The starting design is a nanobody (VHH) modelled against a CGGC domain-containing protein from unclassified Chloroflexota. All structures here are computed, so every effect on binding is a prediction rather than a measurement.

Target: MVKIGIIRCYENSERCAGWNCFPAMANRTGKFEGYDKIEIVGFDTCGGCGHGKADKIVKNAKKLKQHGAEVIHLGNCIVGDCPSRDIYIKELKKRVKLPIIERTHGGPTPEQMAAYRAAEEAKKAKAAAARKARRERAKAGK

Starting nanobody: QVQLVESGGGLVQPGRSLRLSCAASGYDDFEIYTAWYRQAPGKQRELVASIAIGDRIKYADSVKGRFTISRDNGKNTVYLQMNSLKPEDTAVYYCNVGRKKYWGQGTQVTVSS

The two are predicted to dock like this:
Amino acid sequence: MVKIGIIRCYENSERCAGWNCFPAMANRTGKFEGYDKIEIVGFDTCGGCGHGKADKIVKNAKKLKQHGAEVIHLGNCIVGDCPSRDIYIKELKKRVKLPIIERTHGGPTPEQMAAYRAAEEAKKAKAAAARKARRERAKAGK
Amino acid sequence: QVQLVESGGGLVQPGRSLRLSCAASGYDDFEIYTAWYRQAPGKQRELVASIAIGDRIKYADSVKGRFTISRDNGKNTVYLQMNSLKPEDTAVYYCNVGRKKYWGQGTQVTVSS
Repeated sequence: MVKIGIIRCYENSERCAGWNCFPAMANRTGKFEGYDKIEIVGFDTCGGCGHGKADKIVKNAKKLKQHGAEVIHLGNCIVGDCPSRDIYIKELKKRVKLPIIERTHGGPTPEQMAAYRAAEEAKKAKAAAARKARRERAKAGK
Repeated sequence: QVQLVESGGGLVQPGRSLRLSCAASGYDDFEIYTAWYRQAPGKQRELVASIAIGDRIKYADSVKGRFTISRDNGKNTVYLQMNSLKPEDTAVYYCNVGRKKYWGQGTQVTVSS
């Protein structure tokens, strides 16, 4: 049994109630693949945007630790989109002394990311070829 | 795609030592759970040692005191130091992440005179 706390973005919490976090936990997908039995001790936020020290997120993580969390997962909305993610991770590790795992429902694998980039390059090449063909047809029509 | 590459197996005499390594790529949750299993001919694959979140370690009774699991999460690498090897330790050793989901191809350990 591993007791897990989750911290996600405060601003994102107005539009997301954990729609991807909780299914990932239930199905042991994404960042939860390595767990057997888990208990969710809390689902909290970073405490809101701020500069510098990350005092709010550390305070919330300490509350999760006090209630038995043995590991903190940072939501994809923090890890992917928050400019403060690196300072949050650093300060959490230093001041809370729990394992900090980035993301919950996972993200693209290196292989998936490579496929995405290749598809984007192919789209660009197709668009460029189409533009060239239109220019060549216009010339021939003159 | 997840890839696990074991190394360090071989043929050794009883009483000698081997150190196994397993390097993982394409898998980010190495800190959550990593394990060594082994399978001898005609037997089922069995847990040898595991290390989980918070450095929680388990050993099979048959290897306690002789084997040590460790890891370097920064390198996504797990190790198995095998001391005082016995003929009964002869098996293919497999690296595992994701609770039996992802496996390496295995490395042969043979302990024989």

Residues are numbered sequentially along each chain, without an antibody numbering scheme. The binder's CDR1 and CDR3 lie against the target loop from K31 to D36, forming salt bridges to K31 and E33. Its CDR2 meets the target's V2, V71 and P99, with M1 and E70 alongside. Each variant is compared with the reference, the best design so far, and substitutions are always in the binder.

Could I to Y at position 32 weaken the interaction? This CDR1 isoleucine packs against the target's G34, Y35 and I101. Yes, binding is predicted to weaken, and I32 stays. The variant has no reliable pose, so its contacts are unknown, but the ring may be too large for the space.

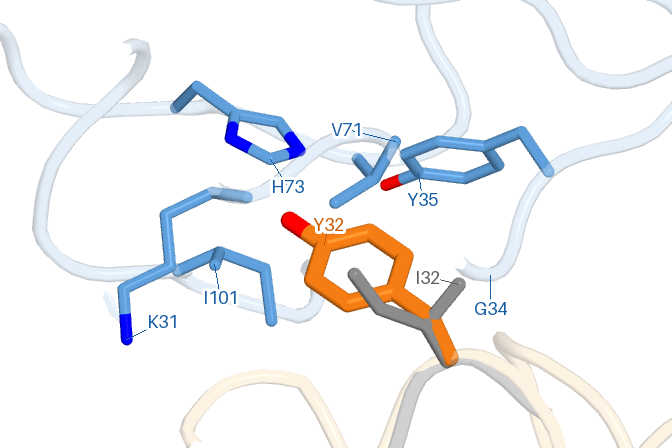
I to Y at position 32, overlaid on the reference pose near target G34, Y35 and I101, with the old side chain gray, the new one orange and target residues blue. These views use one predicted model apiece and draw its polar contacts as dashes; the description keeps to bonds found in a majority of the models.

Is D to E at position 29 cause for worry? In CDR1, D29 packs against the target's K31 and forms a salt bridge with it, but also lies near the like-charged E33. Yes, binding is predicted to worsen, so D29 remains. No dependable pose emerges. Since the charge is unchanged, the extra length is a plausible culprit.

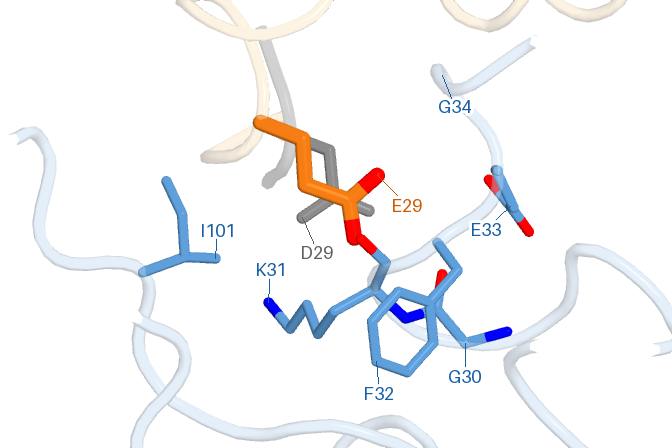
D to E at position 29, with target K31 and E33.

What does Y to F at position 33 do to complex formation? This CDR1 tyrosine rests on the target's G34. Complex formation is predicted to be about the same, and the reference keeps Y33. Phenylalanine makes the same contact, suggesting that the hydroxyl adds little.

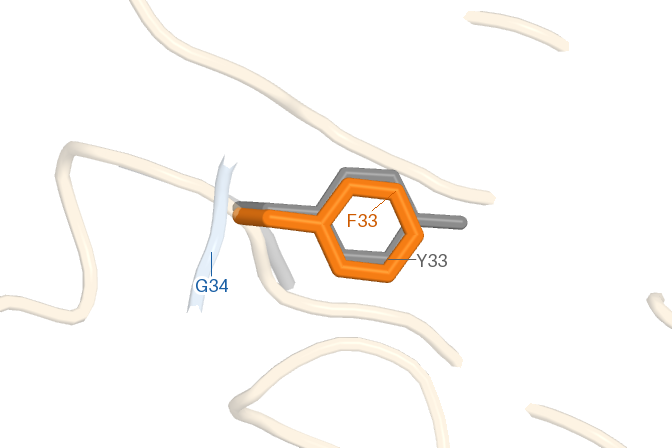
Y to F at position 33, with target G34.

Might D to Y at position 29 loosen the complex? It replaces the aspartate paired with the target's K31. Yes, the predicted interaction is weaker, and the substitution is dropped. The model finds no convincing placement. Tyrosine gives up the salt bridge and, like glutamate, may be too long here.

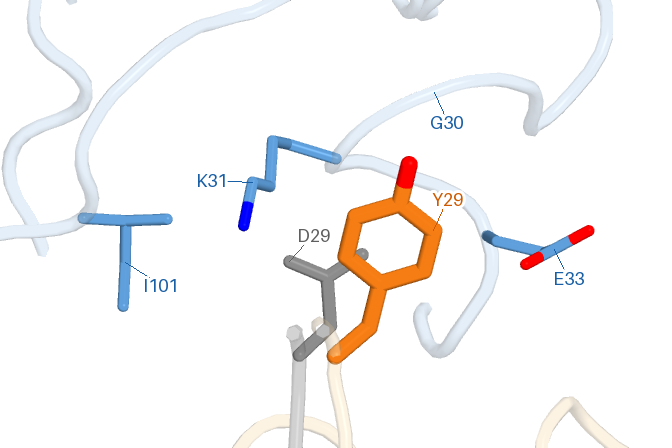
D to Y at position 29, with target G30, K31 and E33.

Should we fear for binding with Y to D at position 27? This CDR1 tyrosine only grazes the target's E33 and G34. No, binding is predicted to improve, and this variant becomes the reference. D27 forms a salt bridge with the target's K31, while the binder's D28 gains packing on I101 and a hydrogen bond to the backbone of E102. These gains seem to outweigh D28's new proximity to the charge of E102 and the loss of the salt bridge from binder K101 to target E33.

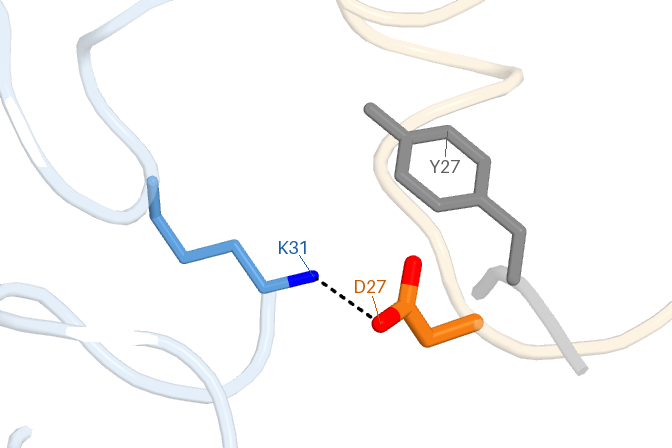
Y to D at position 27, with target K31 and the earlier binder overlaid on the new pose.

How does G to L at position 54 affect complex formation? This CDR2 glycine has no lasting contact with the target. Complex formation is predicted to be favoured, and L54 joins the reference. Leucine packs against the target's E70, V71 and P99, probably burying nonpolar surface that glycine leaves exposed.

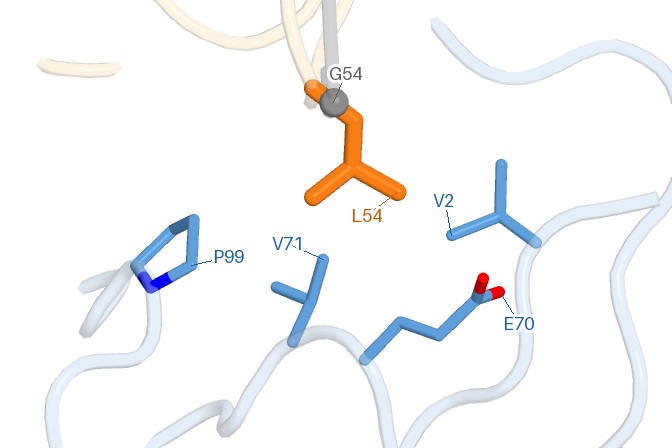
G to L at position 54, with target E70, V71 and P99.

Could L to N at position 54 weaken the interaction? It replaces the leucine lying on the target's E70, V71 and P99. Yes, weaker binding is expected, so L54 stays. Asparagine still touches P99 and hydrogen-bonds to the backbone of E70, but loses V71. The polar bond apparently cannot repay the lost hydrophobic packing.

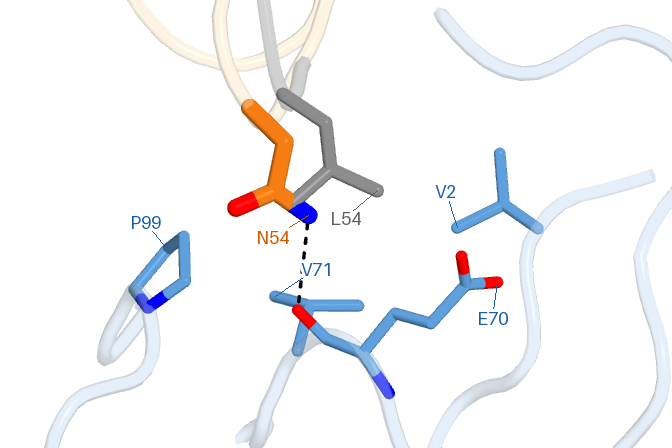
L to N at position 54, with target E70, V71 and P99.

Is Y to F at position 33 a risk in the present reference? The tyrosine still sits on the target's G34. No, predicted binding is essentially unchanged, and Y33 is retained. Phenylalanine again preserves the contact, so either ring seems to serve.

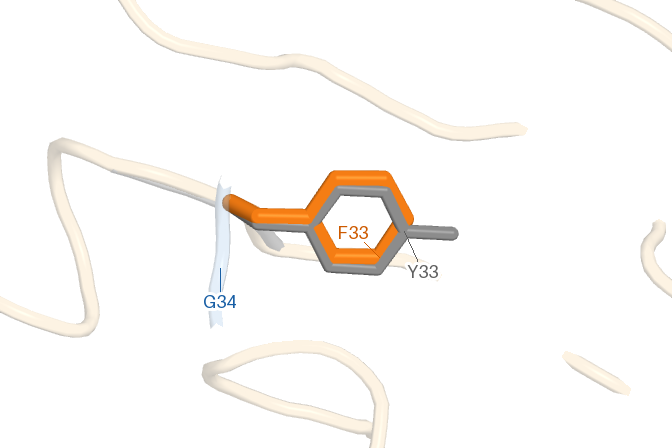
Y to F at position 33 in this background, with target G34.

What follows for the complex from I to W at position 53? This CDR2 isoleucine nestles among the target's V2, Y35, V71 and P99. Complex formation is predicted to be strongly disfavoured, and I53 is kept. No credible pose is found. The site is largely hydrophobic, but probably too tight for an indole.

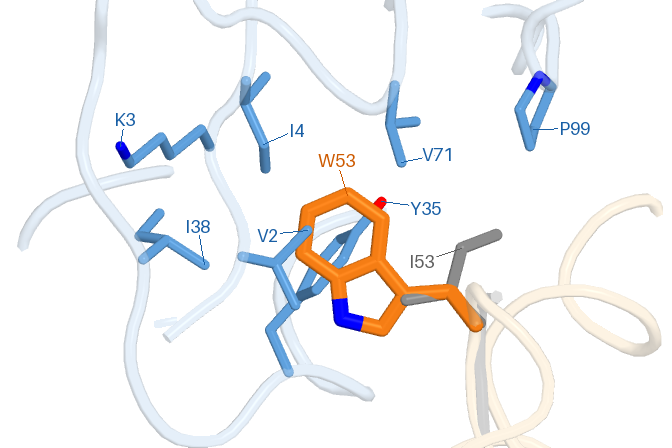
I to W at position 53, overlaid on the reference pose near target V2, Y35, V71 and P99.

Could D to E at position 28, together with I to F at position 32, weaken the interaction? In CDR1, D28 pairs with the target's K31, packs on I101 and bonds to the backbone of E102, near that residue's negative charge. I32 touches the target's K31, G34, Y35 and I101. Yes, predicted binding falls sharply, and neither is adopted. The pose is uncertain and the blame cannot be divided, although the earlier tyrosine result makes a ring at position 32 suspect.

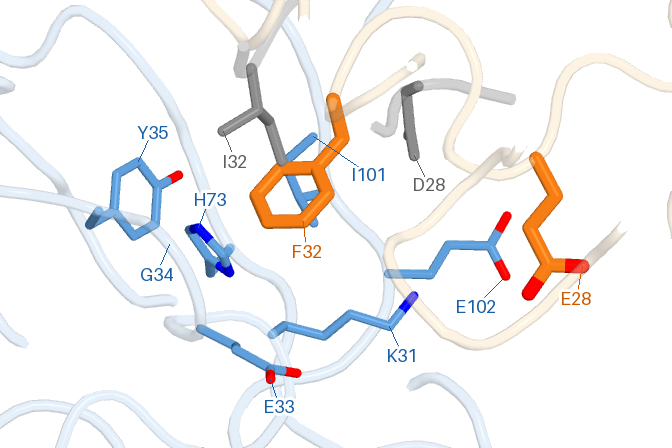
D to E at position 28 and I to F at position 32, with target K31, Y35, I101 and E102.

Should L to F at position 54 concern us? Leucine here covers the target's E70, V71 and P99. Yes, binding is predicted to suffer, and leucine remains. Phenylalanine touches the same residues, but the binder's I53 loses target V2, and its R56 loses both M1 and E70. The larger ring seems to displace its neighbours.

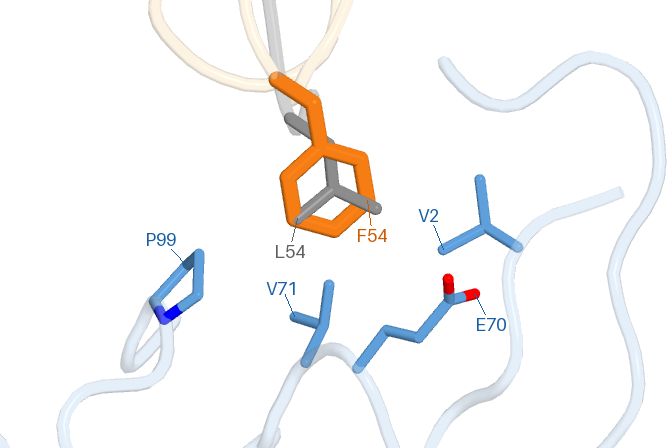
L to F at position 54, with target V2, E70, V71 and P99.

What is the effect of D to Y at position 27 combined with D to N at position 29? Both aspartates form salt bridges with the target's K31, and D29 also packs against it. Complex formation is predicted to be favoured, and both substitutions enter the reference. The restored Y27 packs on and hydrogen-bonds to the target's E33. N29 still rests on K31 and bonds to the backbone of G30 and E33. The binder's K101 regains its salt bridge to E33, and its E31 touches target I101, while D28 trades I101 and E102 for a backbone bond to K31. Less negative charge near the target's E33 may help, but neither substitution is tested alone in this background.

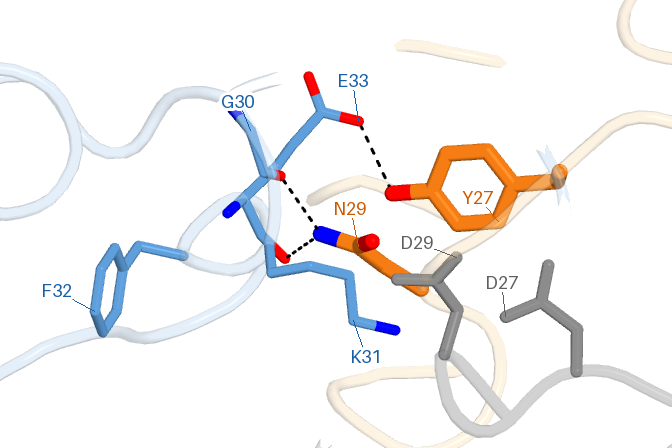
D to Y at position 27 and D to N at position 29, with target G30, K31 and E33.

Might N to W at position 29, with L to Y at position 54, weaken the interaction? N29 bonds to the target's backbone at G30 and E33 and packs on K31, while L54 lies on E70, V71 and P99. Yes, a large loss of binding is predicted, and the reference stands. The nanobody docks differently: W29 just brushes the target's R103, and Y54 moves to N20, H105, P108, M113 and Y116. Either bulky residue, or both, may be incompatible with the earlier pose.

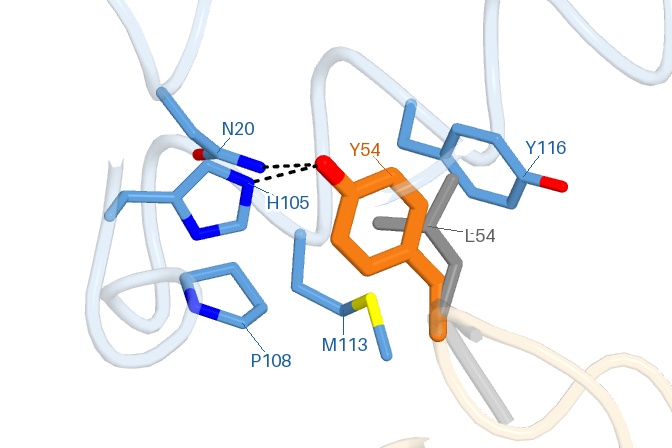
L to Y at position 54, with target N20, H105 and Y116 and the earlier binder overlaid on the new pose.

Is there danger in D to W at position 28 plus R to K at position 56? D28 packs and makes a backbone bond with the target's K31, and forms salt bridges with K31 and R103. In CDR2, R56 bonds to the backbone of the target's M1 and pairs with E70. Yes, modelled binding worsens, and both are discarded. W28 keeps the backbone bond and packing at K31 and reaches G107, P108 and T109, while K56 keeps the M1 bond. Both positions lose their salt bridges, a likely cost that cannot be assigned to just one.

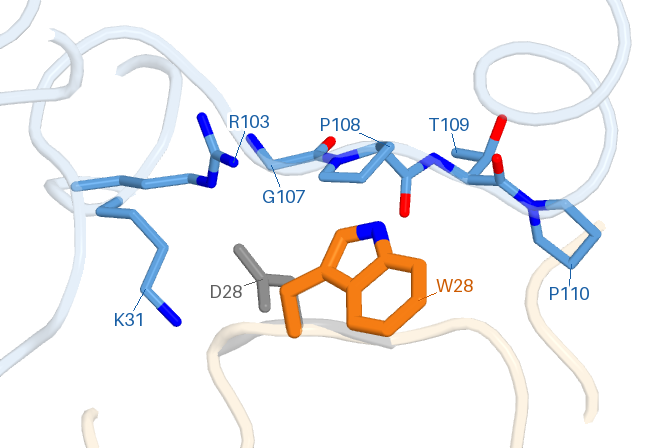
D to W at position 28, with target K31, R103 and P108.

How does the complex fare with G to D at position 98? This CDR3 glycine makes only glancing contact with the target's E33. Complex formation is predicted to be heavily disfavoured, so G98 stays. D98 bonds to the backbone of the target's G34 but presses against E33, which the binder's Y27 no longer contacts. Repulsion between the carboxylates is the likely cause.

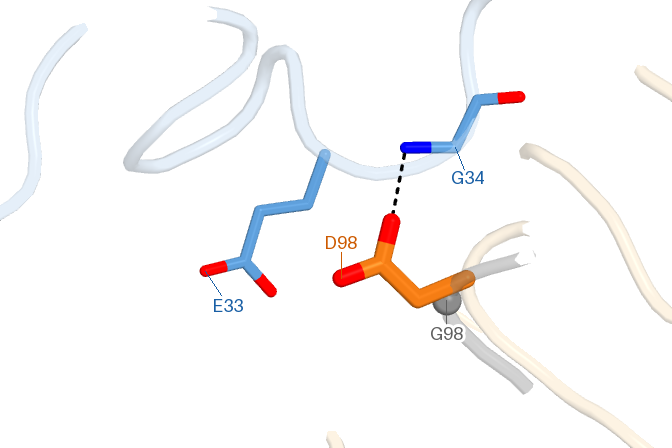
G to D at position 98, with target E33 and G34.

Could R to G at position 56 weaken the interaction? The arginine holds the target's M1 backbone and E70 side chain. Yes, binding is predicted to be far weaker, and R56 is kept. Glycine makes no stable contact, and the binder's I53 shifts from target V2 toward V71 and I101. The arginine probably anchors this edge of the interface.

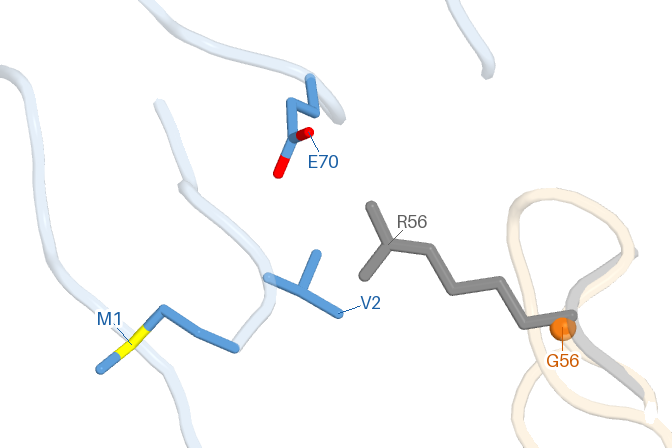
R to G at position 56, with target M1, V2 and E70.

The best design overall differs from the start by D to N at position 29 and G to L at position 54, with position 27 back at tyrosine. Its interface is modelled with confidence, and it is predicted to bind far better than the starting nanobody.

Final nanobody: QVQLVESGGGLVQPGRSLRLSCAASGYDNFEIYTAWYRQAPGKQRELVASIAILDRIKYADSVKGRFTISRDNGKNTVYLQMNSLKPEDTAVYYCNVGRKKYWGQGTQVTVSS

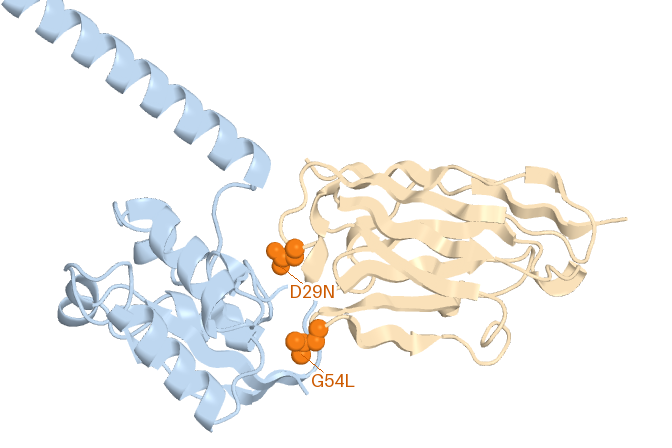
The whole final complex, with the target pale blue, the binder pale orange and side chains that differ from the start as orange spheres.

Against the target's patch of V2, Y35, V71 and P99, the predictions favour medium-sized aliphatic side chains, I53 and L54, with R56 reaching M1 and E70 beside them. Along the target's K31 to D36 loop, they favour I32 on G34 and Y35, and either tyrosine or phenylalanine at position 33. The preferred charge pattern has the binder's D28 facing target K31 and R103, and its K101 facing E33, with Y27 and a small, neutral N29 supplying hydrogen bonds. The binder's R99 also contacts G34 and D36 but is never varied.

The predictions argue against aromatic rings at binder positions 29, 32, 53 and 54, a longer acid at 29, a polar amide at 54, removal of the arginine at 56, and an acid at 98 beside the target's E33.